A nanobody against an E3 ubiquitin ligase, side chain by side chain

Let's begin with a phenylalanine. It sits on a strand of our target, an E3 ubiquitin ligase from a bilaterian animal, and our starting nanobody gathers around its ring. Every structure and binding outcome here is computed, and none is measured.

The target: MGGSGSRLVASEAPLTAILPQARLTCPCCNARKKDAVLTKCFHVFCFECVKSRYDTRQRKCPKCNAAFGAHDFHRVYIS

The starting nanobody: QVQLVESGGGLVQPGRSLRLSCAASGYSFSYNWFAWYRQAPGKQRELVASINDRGTTNYADSVKGRFTISRDNGKNTVYLQMNSLKPEDTAVYYCNVLLYDYWGQGTQVTVSS

Structure prediction before any mutation:
């Protein structure tokens, strides 16, 4: 066993332990994990899919079609 | 299980202020991004404000300068301070955490003379 302290109250679980794996996977590629947020609509994809869409001028949210610009997507660590 | 409970709504006159609270439990609060949304009758739910794990905020143009989102990691609570309220701010307000697609009852805000 090892490592566990004497604290008996379980701390809050990370969201990645609570959500189904499909929720954590980018719906655009169905392969990479979600790690980029579109801040104007709060929808999340993998960074590669967002960056590729930005670079090829397909600059609409794949989920809600809201437009996004260069300052509207950011990397996010989901935990 | 994840719980997000909104409170602080009410009926107020135009120009007044309200502070909404969102109490969170059941997951790691400090590392997550949160947002407030609102839905007026007959309209789609819209993003109002968001705050990331480092405290960086984003606002819808319609509320910028009047609303302030904040978080208190010690209390596992997210707030929405709403100043200079207008009738068009009338809606049910919901909080949510990034990627979590469950919506509670929300808290009603009504701005009317």
């Amino acid at each position: 066993m090892g490592g566990s302290g004497s604290r008996l109250v379980a701390s809050e679980a990370p969201l990645t332990a609570i959500l189904p794996q499909a929720r954590l996977t980018c719906p655009c590629c169905n392969a990479r994990k979600k790690d980029a947020v579109l801040t104007k609509c709060f929808h999340v994809f993998c960074f590669e899919c967002v960056k590729s869409r930005y670079d090829t001028r397909q600059r609409k949210c794949p989920k809600c079609n809201a437009a996004f610009g260069a300052h509207d997507f950011h990397r996010v660590y989901i935990s | 299980q994840v719980q997000l409970v909104e409170s602080g709504g009410g009926l107020v006159q135009p120009g007044r202020s309200l502070r909404l609270s969102c109490a969170a439990s059941g997951y790691s609060f400090s590392y997550n991004w949160f947002a407030w949304y609102r839905q007026a009758p007959g309209k789609q739910r819209e993003l109002v404000a968001s705050i990331n794990d480092r405290g960086t905020t984003n606002y819808a143009d319609s509320v910028k300068g009047r609303f302030t989102i904040s978080r208190d990691n010690g209390k596992n609570t997210v707030y929405l301070q709403m100043n200079s309220l207008k009738p068009e701010d009338t809606a049910v307000y919901y909080c949510n955490v990034l990627l979590y697609d469950y919506w509670g009852q929300g808290t009603q805000v009504t701005v009317s003379s």

Numbering runs sequentially along each chain. That phenylalanine is the target's Phe42, and it meets binder Trp33, Ala35, Leu47, Ser50 and Leu98. Elsewhere, the binder's CDR1 and CDR3 loops reach the target's helical Leu15, Ile18 and Arg23. Substitutions are always in the binder, and each candidate is compared with the working design, our best so far.

With Tyr31Arg in place, the target is predicted to be engaged far worse than by the starting design. This CDR1 tyrosine only grazes target Tyr77 and Ser79. The arginine variant has no reliable pose, and such light contacts do not explain why.

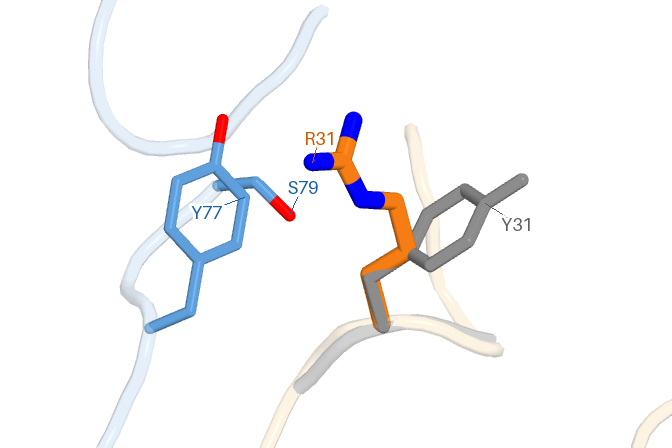
Tyr31Arg overlaid on the earlier pose near target Tyr77 and Ser79, with the old side chain gray, the new one orange and target residues blue. The close-ups each come from a single predicted structure, whose polar contacts are dashed; the discussion ignores those that don't recur across predictions.

For Asn32Thr, also in CDR1, the model expects binding to fall. Asparagine hydrogen-bonds to the backbone of target Ser79, while threonine makes no steady contact, perhaps because its polar group has less reach. Binder Val97 also loses its hold on target Leu15.

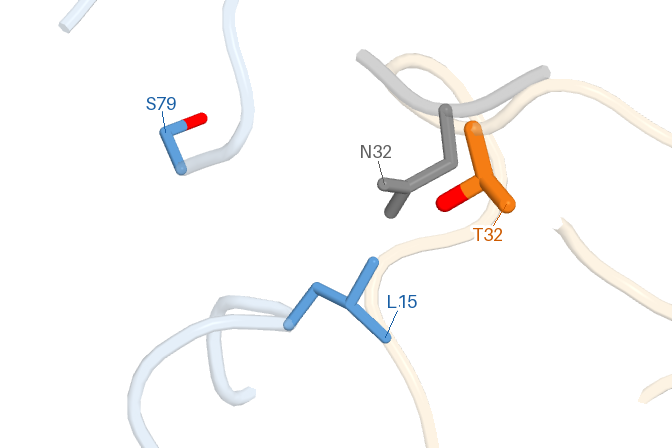
Asn32Thr with target Leu15 and Ser79.

The Asp101Thr variant is expected to bind much less avidly than the working design. This CDR3 aspartate just brushes target Arg23, and without it the pose becomes uncertain. Its negative charge may complement the arginine even without close contact.

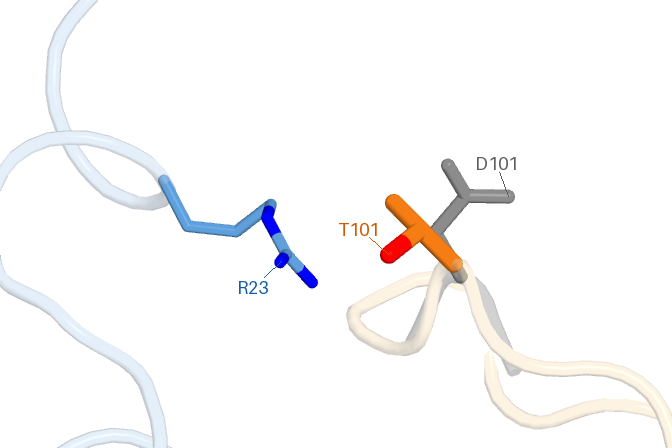
Asp101Thr overlaid on the earlier pose, beside target Arg23.

The Ser28Ala + Tyr31Arg + Leu99Phe + Tyr100Asn variant loses a great deal of predicted affinity. In the working design, Ser28 hydrogen-bonds to the backbone of target Glu12 and Ala13. In CDR3, Tyr100 rests on target Leu19, while Leu99 lies against Leu19, Lys34, Val44 and Ile78 and makes a backbone hydrogen bond to Arg23. No dependable pose emerges, and we cannot apportion the blame.

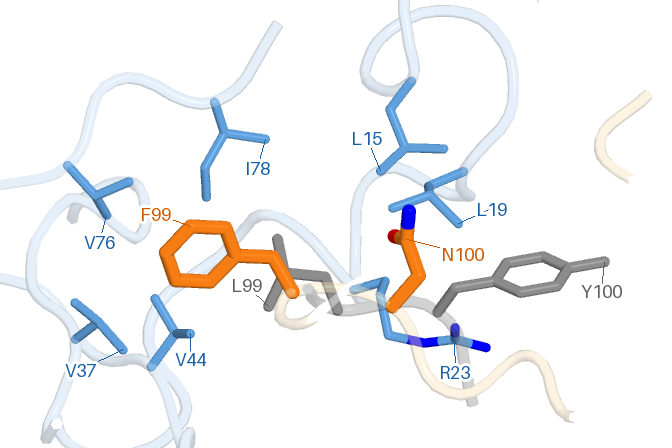
Leu99Phe and Tyr100Asn overlaid on the earlier pose, with target residues including Leu19, Arg23, Val44 and Ile78.

For the binder carrying Ser28Met, the modelled association is strongly disfavored, with no settled pose. Methionine is longer than serine and has no hydroxyl, which plausibly suits it poorly to the polar backbone at target Glu12 and Ala13.

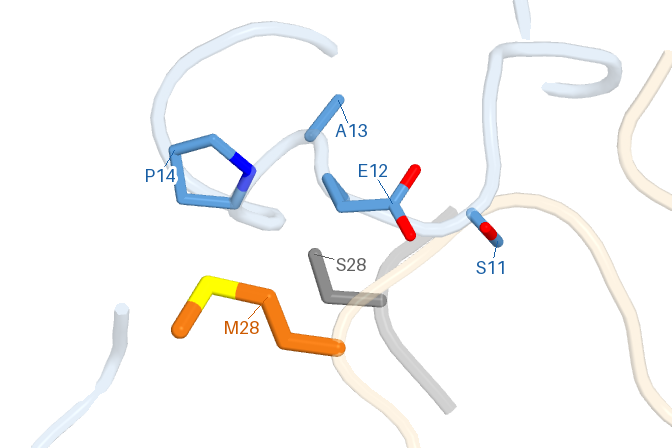
Ser28Met beside target Ser11, Glu12, Ala13 and Pro14.

Tyr31Thr + Phe34Asn + Asn58Thr + Leu99Tyr, placed in the working design, shifts predicted binding unfavorably. The nanobody docks differently, with Tyr99 against target Leu24 and Ile78 and Thr31 just reaching Tyr77. Binder positions 34 and 58 give up their faint contacts with target Phe42 and Thr39, respectively. Any of these changes could contribute.

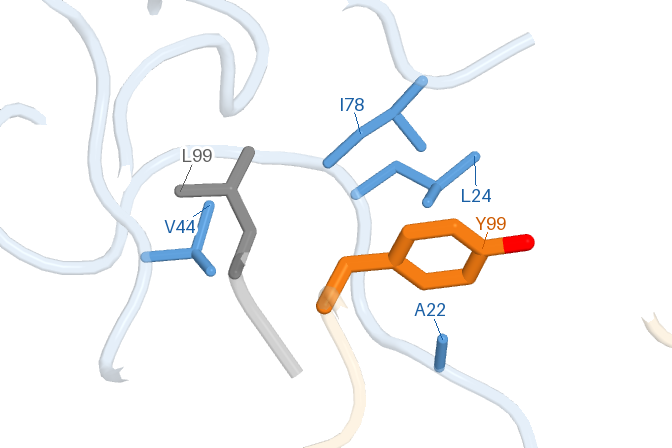
Leu99Tyr near target Leu24, Val44 and Ile78, with the old binder overlaid on the new pose.

With Tyr31Leu + Phe34Tyr + Asn58Asp + Leu99Ile in place, modelled engagement is far worse, and no pose can be trusted. Of the residues replaced, only Leu99 is closely packed against the target. That makes isoleucine's different branching a suspect, though this candidate cannot isolate it.

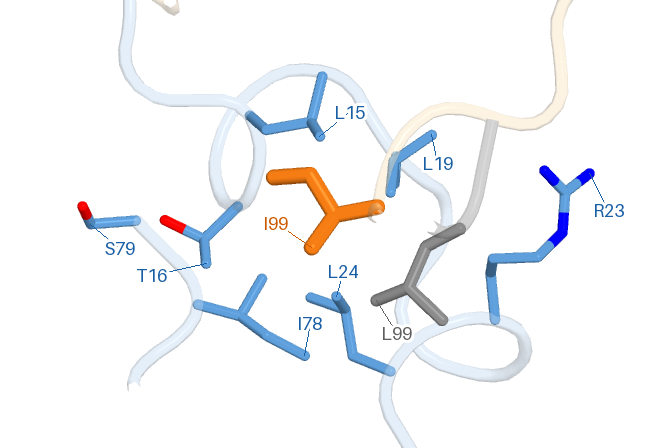
Leu99Ile overlaid on the earlier pose, with target residues including Leu19, Arg23 and Ile78.

For Gly26Asp, the model expects binding to fall steeply. This CDR1 glycine skims target Glu12, Ala13 and Ile18, and the variant finds no convincing placement. Aspartate may be repelled by Glu12, or the loop may need glycine's flexibility.

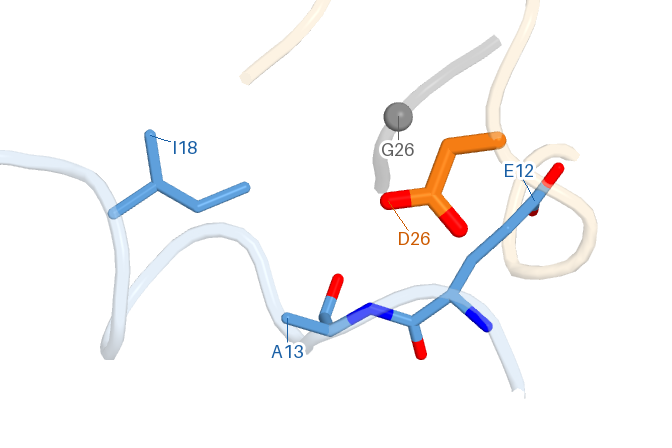
Gly26Asp overlaid on the earlier pose, near target Glu12, Ala13 and Ile18.

The Phe34Tyr variant is predicted to bind more avidly than the working design. Either ring makes only glancing contact with target Phe42, and binder Asn32 actually loses its hydrogen bond to target Ser79. The contacts do not explain the gain, but they suggest that this bond is not indispensable. Tyr34 enters the working design.

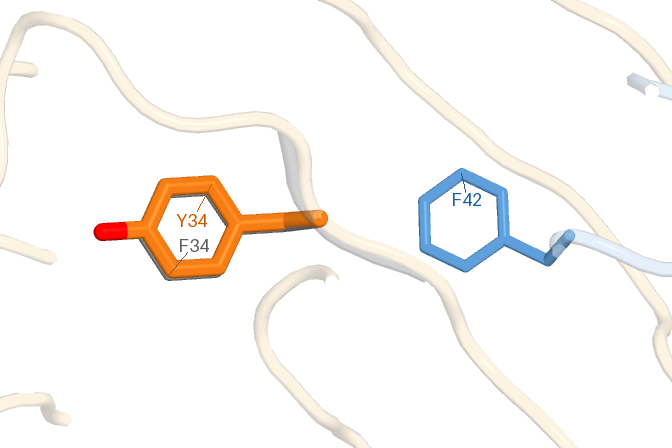
Phe34Tyr beside target Phe42.

The Tyr31Arg + Asn32Gln + Tyr34Phe + Leu99Ile variant loses much of its predicted affinity. The pose shifts, and binder Leu47 comes away from target Lys40. Ile99 keeps target Val44 and Ile78 but lacks leucine's contacts with Leu19, Lys34 and Arg23, while Gln32 merely grazes Ser79. This candidate also undoes the tyrosine we just adopted, so several causes are possible.

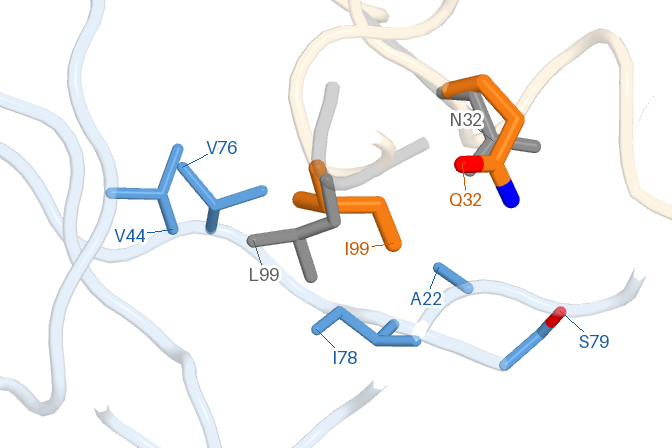
Leu99Ile and Asn32Gln near target Val44, Ile78 and Ser79, with the old binder overlaid on the new pose.

For the binder carrying Leu99Val, the computed association is heavily disfavored, and the pose is unresolved. Here we finally see position 99 changed alone. Valine is hydrophobic too, but it is shorter and branches next to the backbone, so it probably cannot fill leucine's space among target Lys34, Val44 and Ile78.

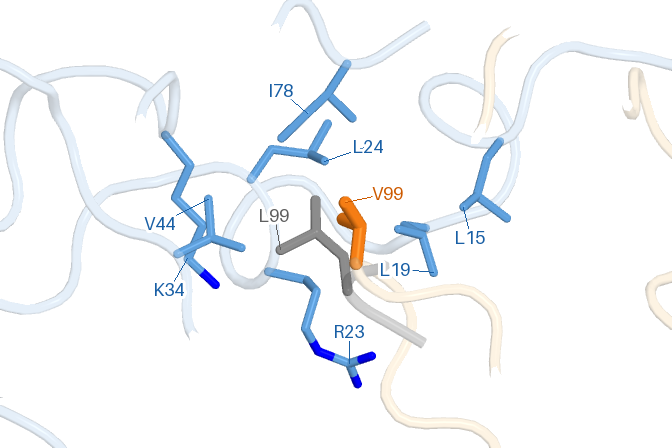
Leu99Val overlaid on the earlier pose, with target residues including Lys34, Val44 and Ile78.

Gly26Ser + Tyr27Thr + Tyr31Ile + Tyr100Thr shifts predicted binding very unfavorably. In the working design, the backbones of Gly26 and Tyr27 now hydrogen-bond to target Glu12, and the rings of Tyr27 and Tyr100 cover target Leu15 and Leu19, respectively. The variant has no credible pose. Losing that cover may matter, but no single substitution is isolated.

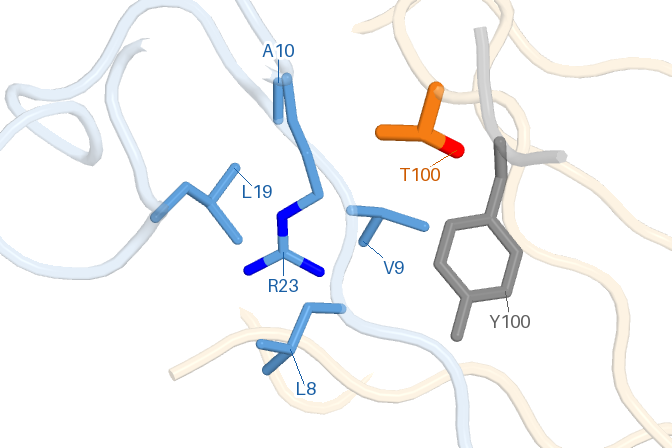
Tyr100Thr with target residues including Leu19 and Arg23.

With Tyr31Arg + Asn32Gln + Tyr34Phe + Asn52Asp in place, the target is predicted to be engaged far worse. The residues replaced in CDR1 touch the target only lightly, and Asn52 in CDR2 has no steady partner. The variant's placement is uncertain, and the contacts offer no explanation, though Tyr34 is again undone.

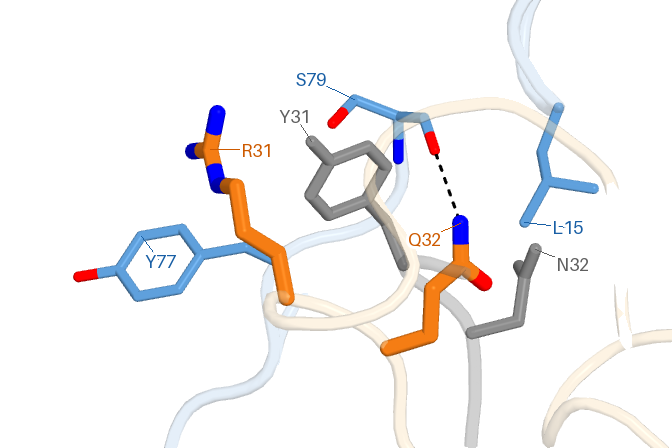
Tyr31Arg and Asn32Gln with target Leu15, Tyr77 and Ser79.

For Leu99Phe alone, the model expects binding to drop sharply and offers no reliable pose. A rigid, flat ring may fit poorly where leucine nestles among target Lys34, Val44 and Ile78. Taken with valine, this suggests that shape matters here as well as hydrophobicity.

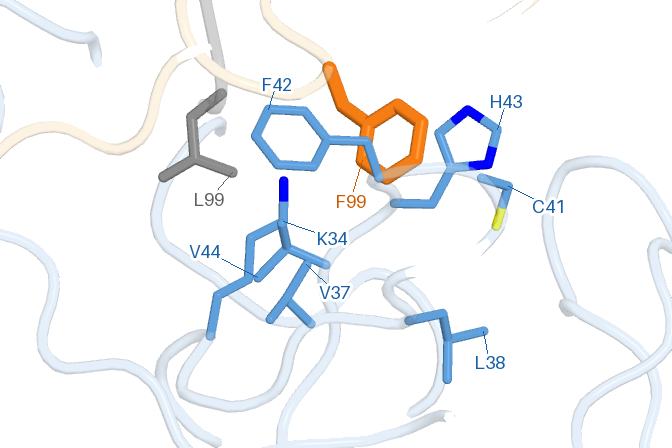
Leu99Phe overlaid on the earlier pose, with target residues including Lys34, Phe42 and Val44.

The Tyr27Trp variant is expected to bind far less avidly than the working design. Tyrosine lies on target Leu15 while its backbone bonds to Glu12. With tryptophan the pose is in doubt, possibly because the double ring crowds this meeting of target loop and helix.

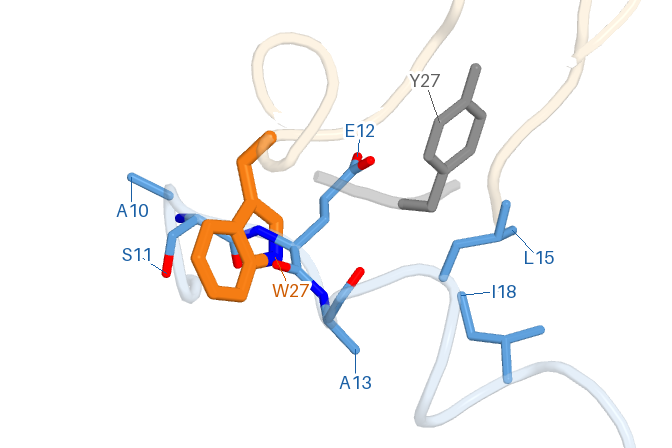
Tyr27Trp overlaid on the earlier pose, with target residues including Glu12, Leu15 and Ile18.

The Tyr27His + Ser28Thr + Tyr31Arg + Asn32Gln variant gains predicted affinity. His27 gives up tyrosine's firmer contacts and only brushes target Glu12, Ala13, Leu15 and Ile18. Thr28 keeps the backbone pairing with target Ala13 and adds a side-chain hydrogen bond to that backbone. Gln32 now leans on target Leu15 and restores the bond to the Ser79 backbone, while Arg31 grazes Ser79.

Notice that Arg31 fared badly alone, and that Arg31 with Gln32 fared badly in candidates lacking Tyr34. Context evidently matters, and the credit belongs to the set. All four substitutions join the working design.

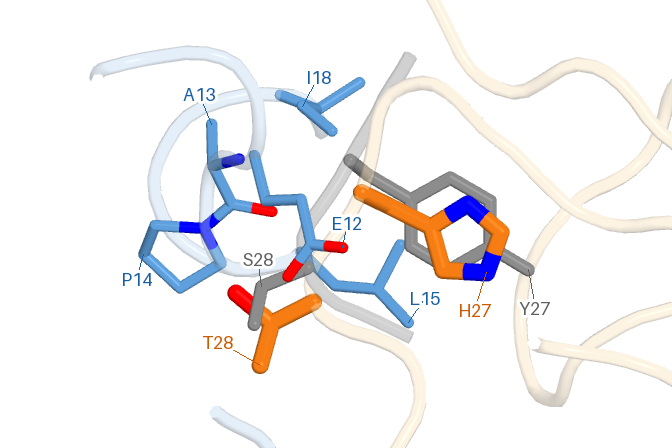
Ser28Thr and Tyr27His with target residues including Glu12, Ala13, Leu15 and Ile18.

For the binder carrying Leu99Phe on this new background, the modelled association is strongly disfavored. This time we have a pose, and phenylalanine meets the same target residues that leucine now does: Lys34, Val44 and Ile78. The contacts alone do not explain the loss, although a poorer fit would agree with the earlier results.

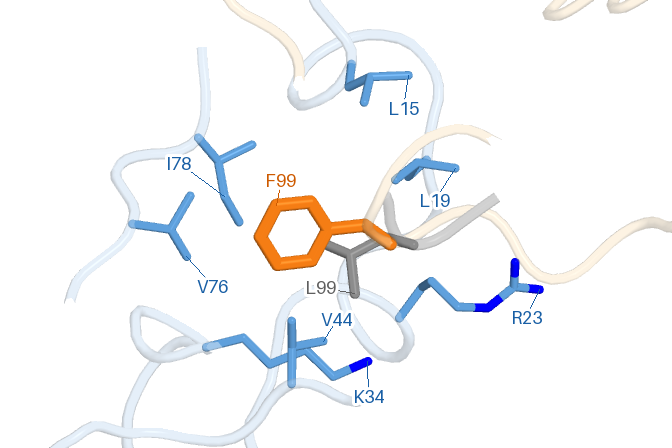
Leu99Phe with target residues including Lys34, Val44 and Ile78.

Leu98Met, placed in the working design, shifts predicted binding sharply for the worse. This CDR3 leucine sits against target Phe42, Val44 and Val76, and the variant yields no trustworthy pose. Methionine, unbranched and more flexible, may fill that hydrophobic patch less snugly.

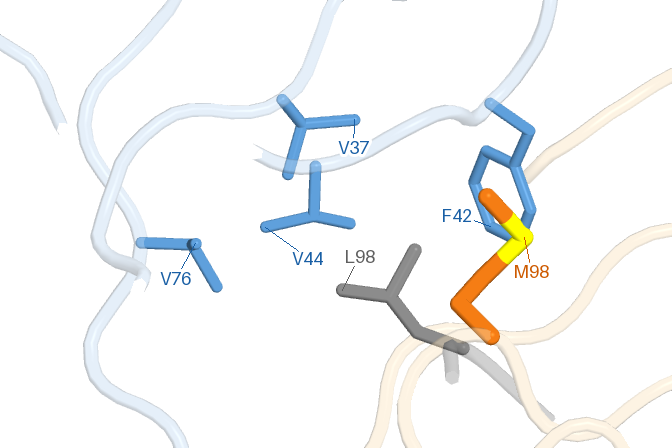
Leu98Met overlaid on the earlier pose, among target Val37, Phe42, Val44 and Val76.

Our best design overall therefore carries Tyr27His + Ser28Thr + Tyr31Arg + Asn32Gln + Phe34Tyr, all in CDR1. It is predicted to bind far better than the start, with a confidently modelled interface.

The final nanobody: QVQLVESGGGLVQPGRSLRLSCAASGHTFSRQWYAWYRQAPGKQRELVASINDRGTTNYADSVKGRFTISRDNGKNTVYLQMNSLKPEDTAVYYCNVLLYDYWGQGTQVTVSS

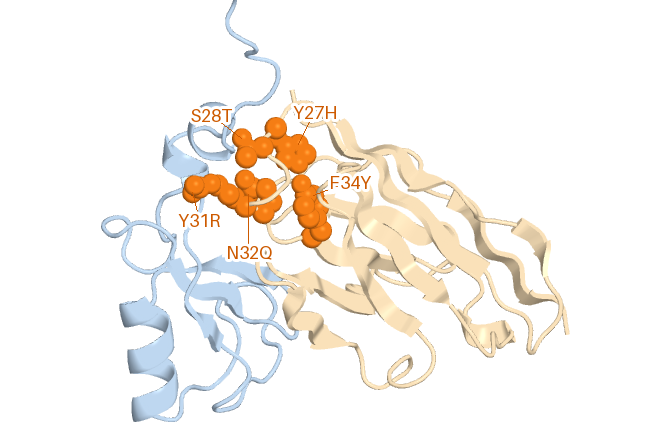
The final complex, with the target pale blue, the binder pale orange and side chains that differ from the start as orange spheres.

So what does this target want? The predictions favor a well-fitted hydrophobic center. Binder Trp33 covers target Val37, Phe42 and Val76, with Ala35, Leu47 and Ser50 also around Phe42, although none of these was varied. Leucine is preferred at both 98 and 99, where it meets target Val44 and its neighbors. Binder Val2, Val97 and Tyr100 lie against target Ile18, Leu15 and Leu19, respectively.

At the rim, the predictions favor polar side chains that can reach the target's backbone: a small hydroxyl residue at binder position 28 for Ala13, and an amide at 32 for Ser79. They favor keeping Gly26 and Asp101, having tyrosine at 34, and taking His27, Thr28, Arg31 and Gln32 together. They disfavor a negative charge at 26, extra bulk such as tryptophan at 27 or methionine at 28, threonine at 32, and treating other hydrophobic residues as stand-ins for the leucines at 98 and 99.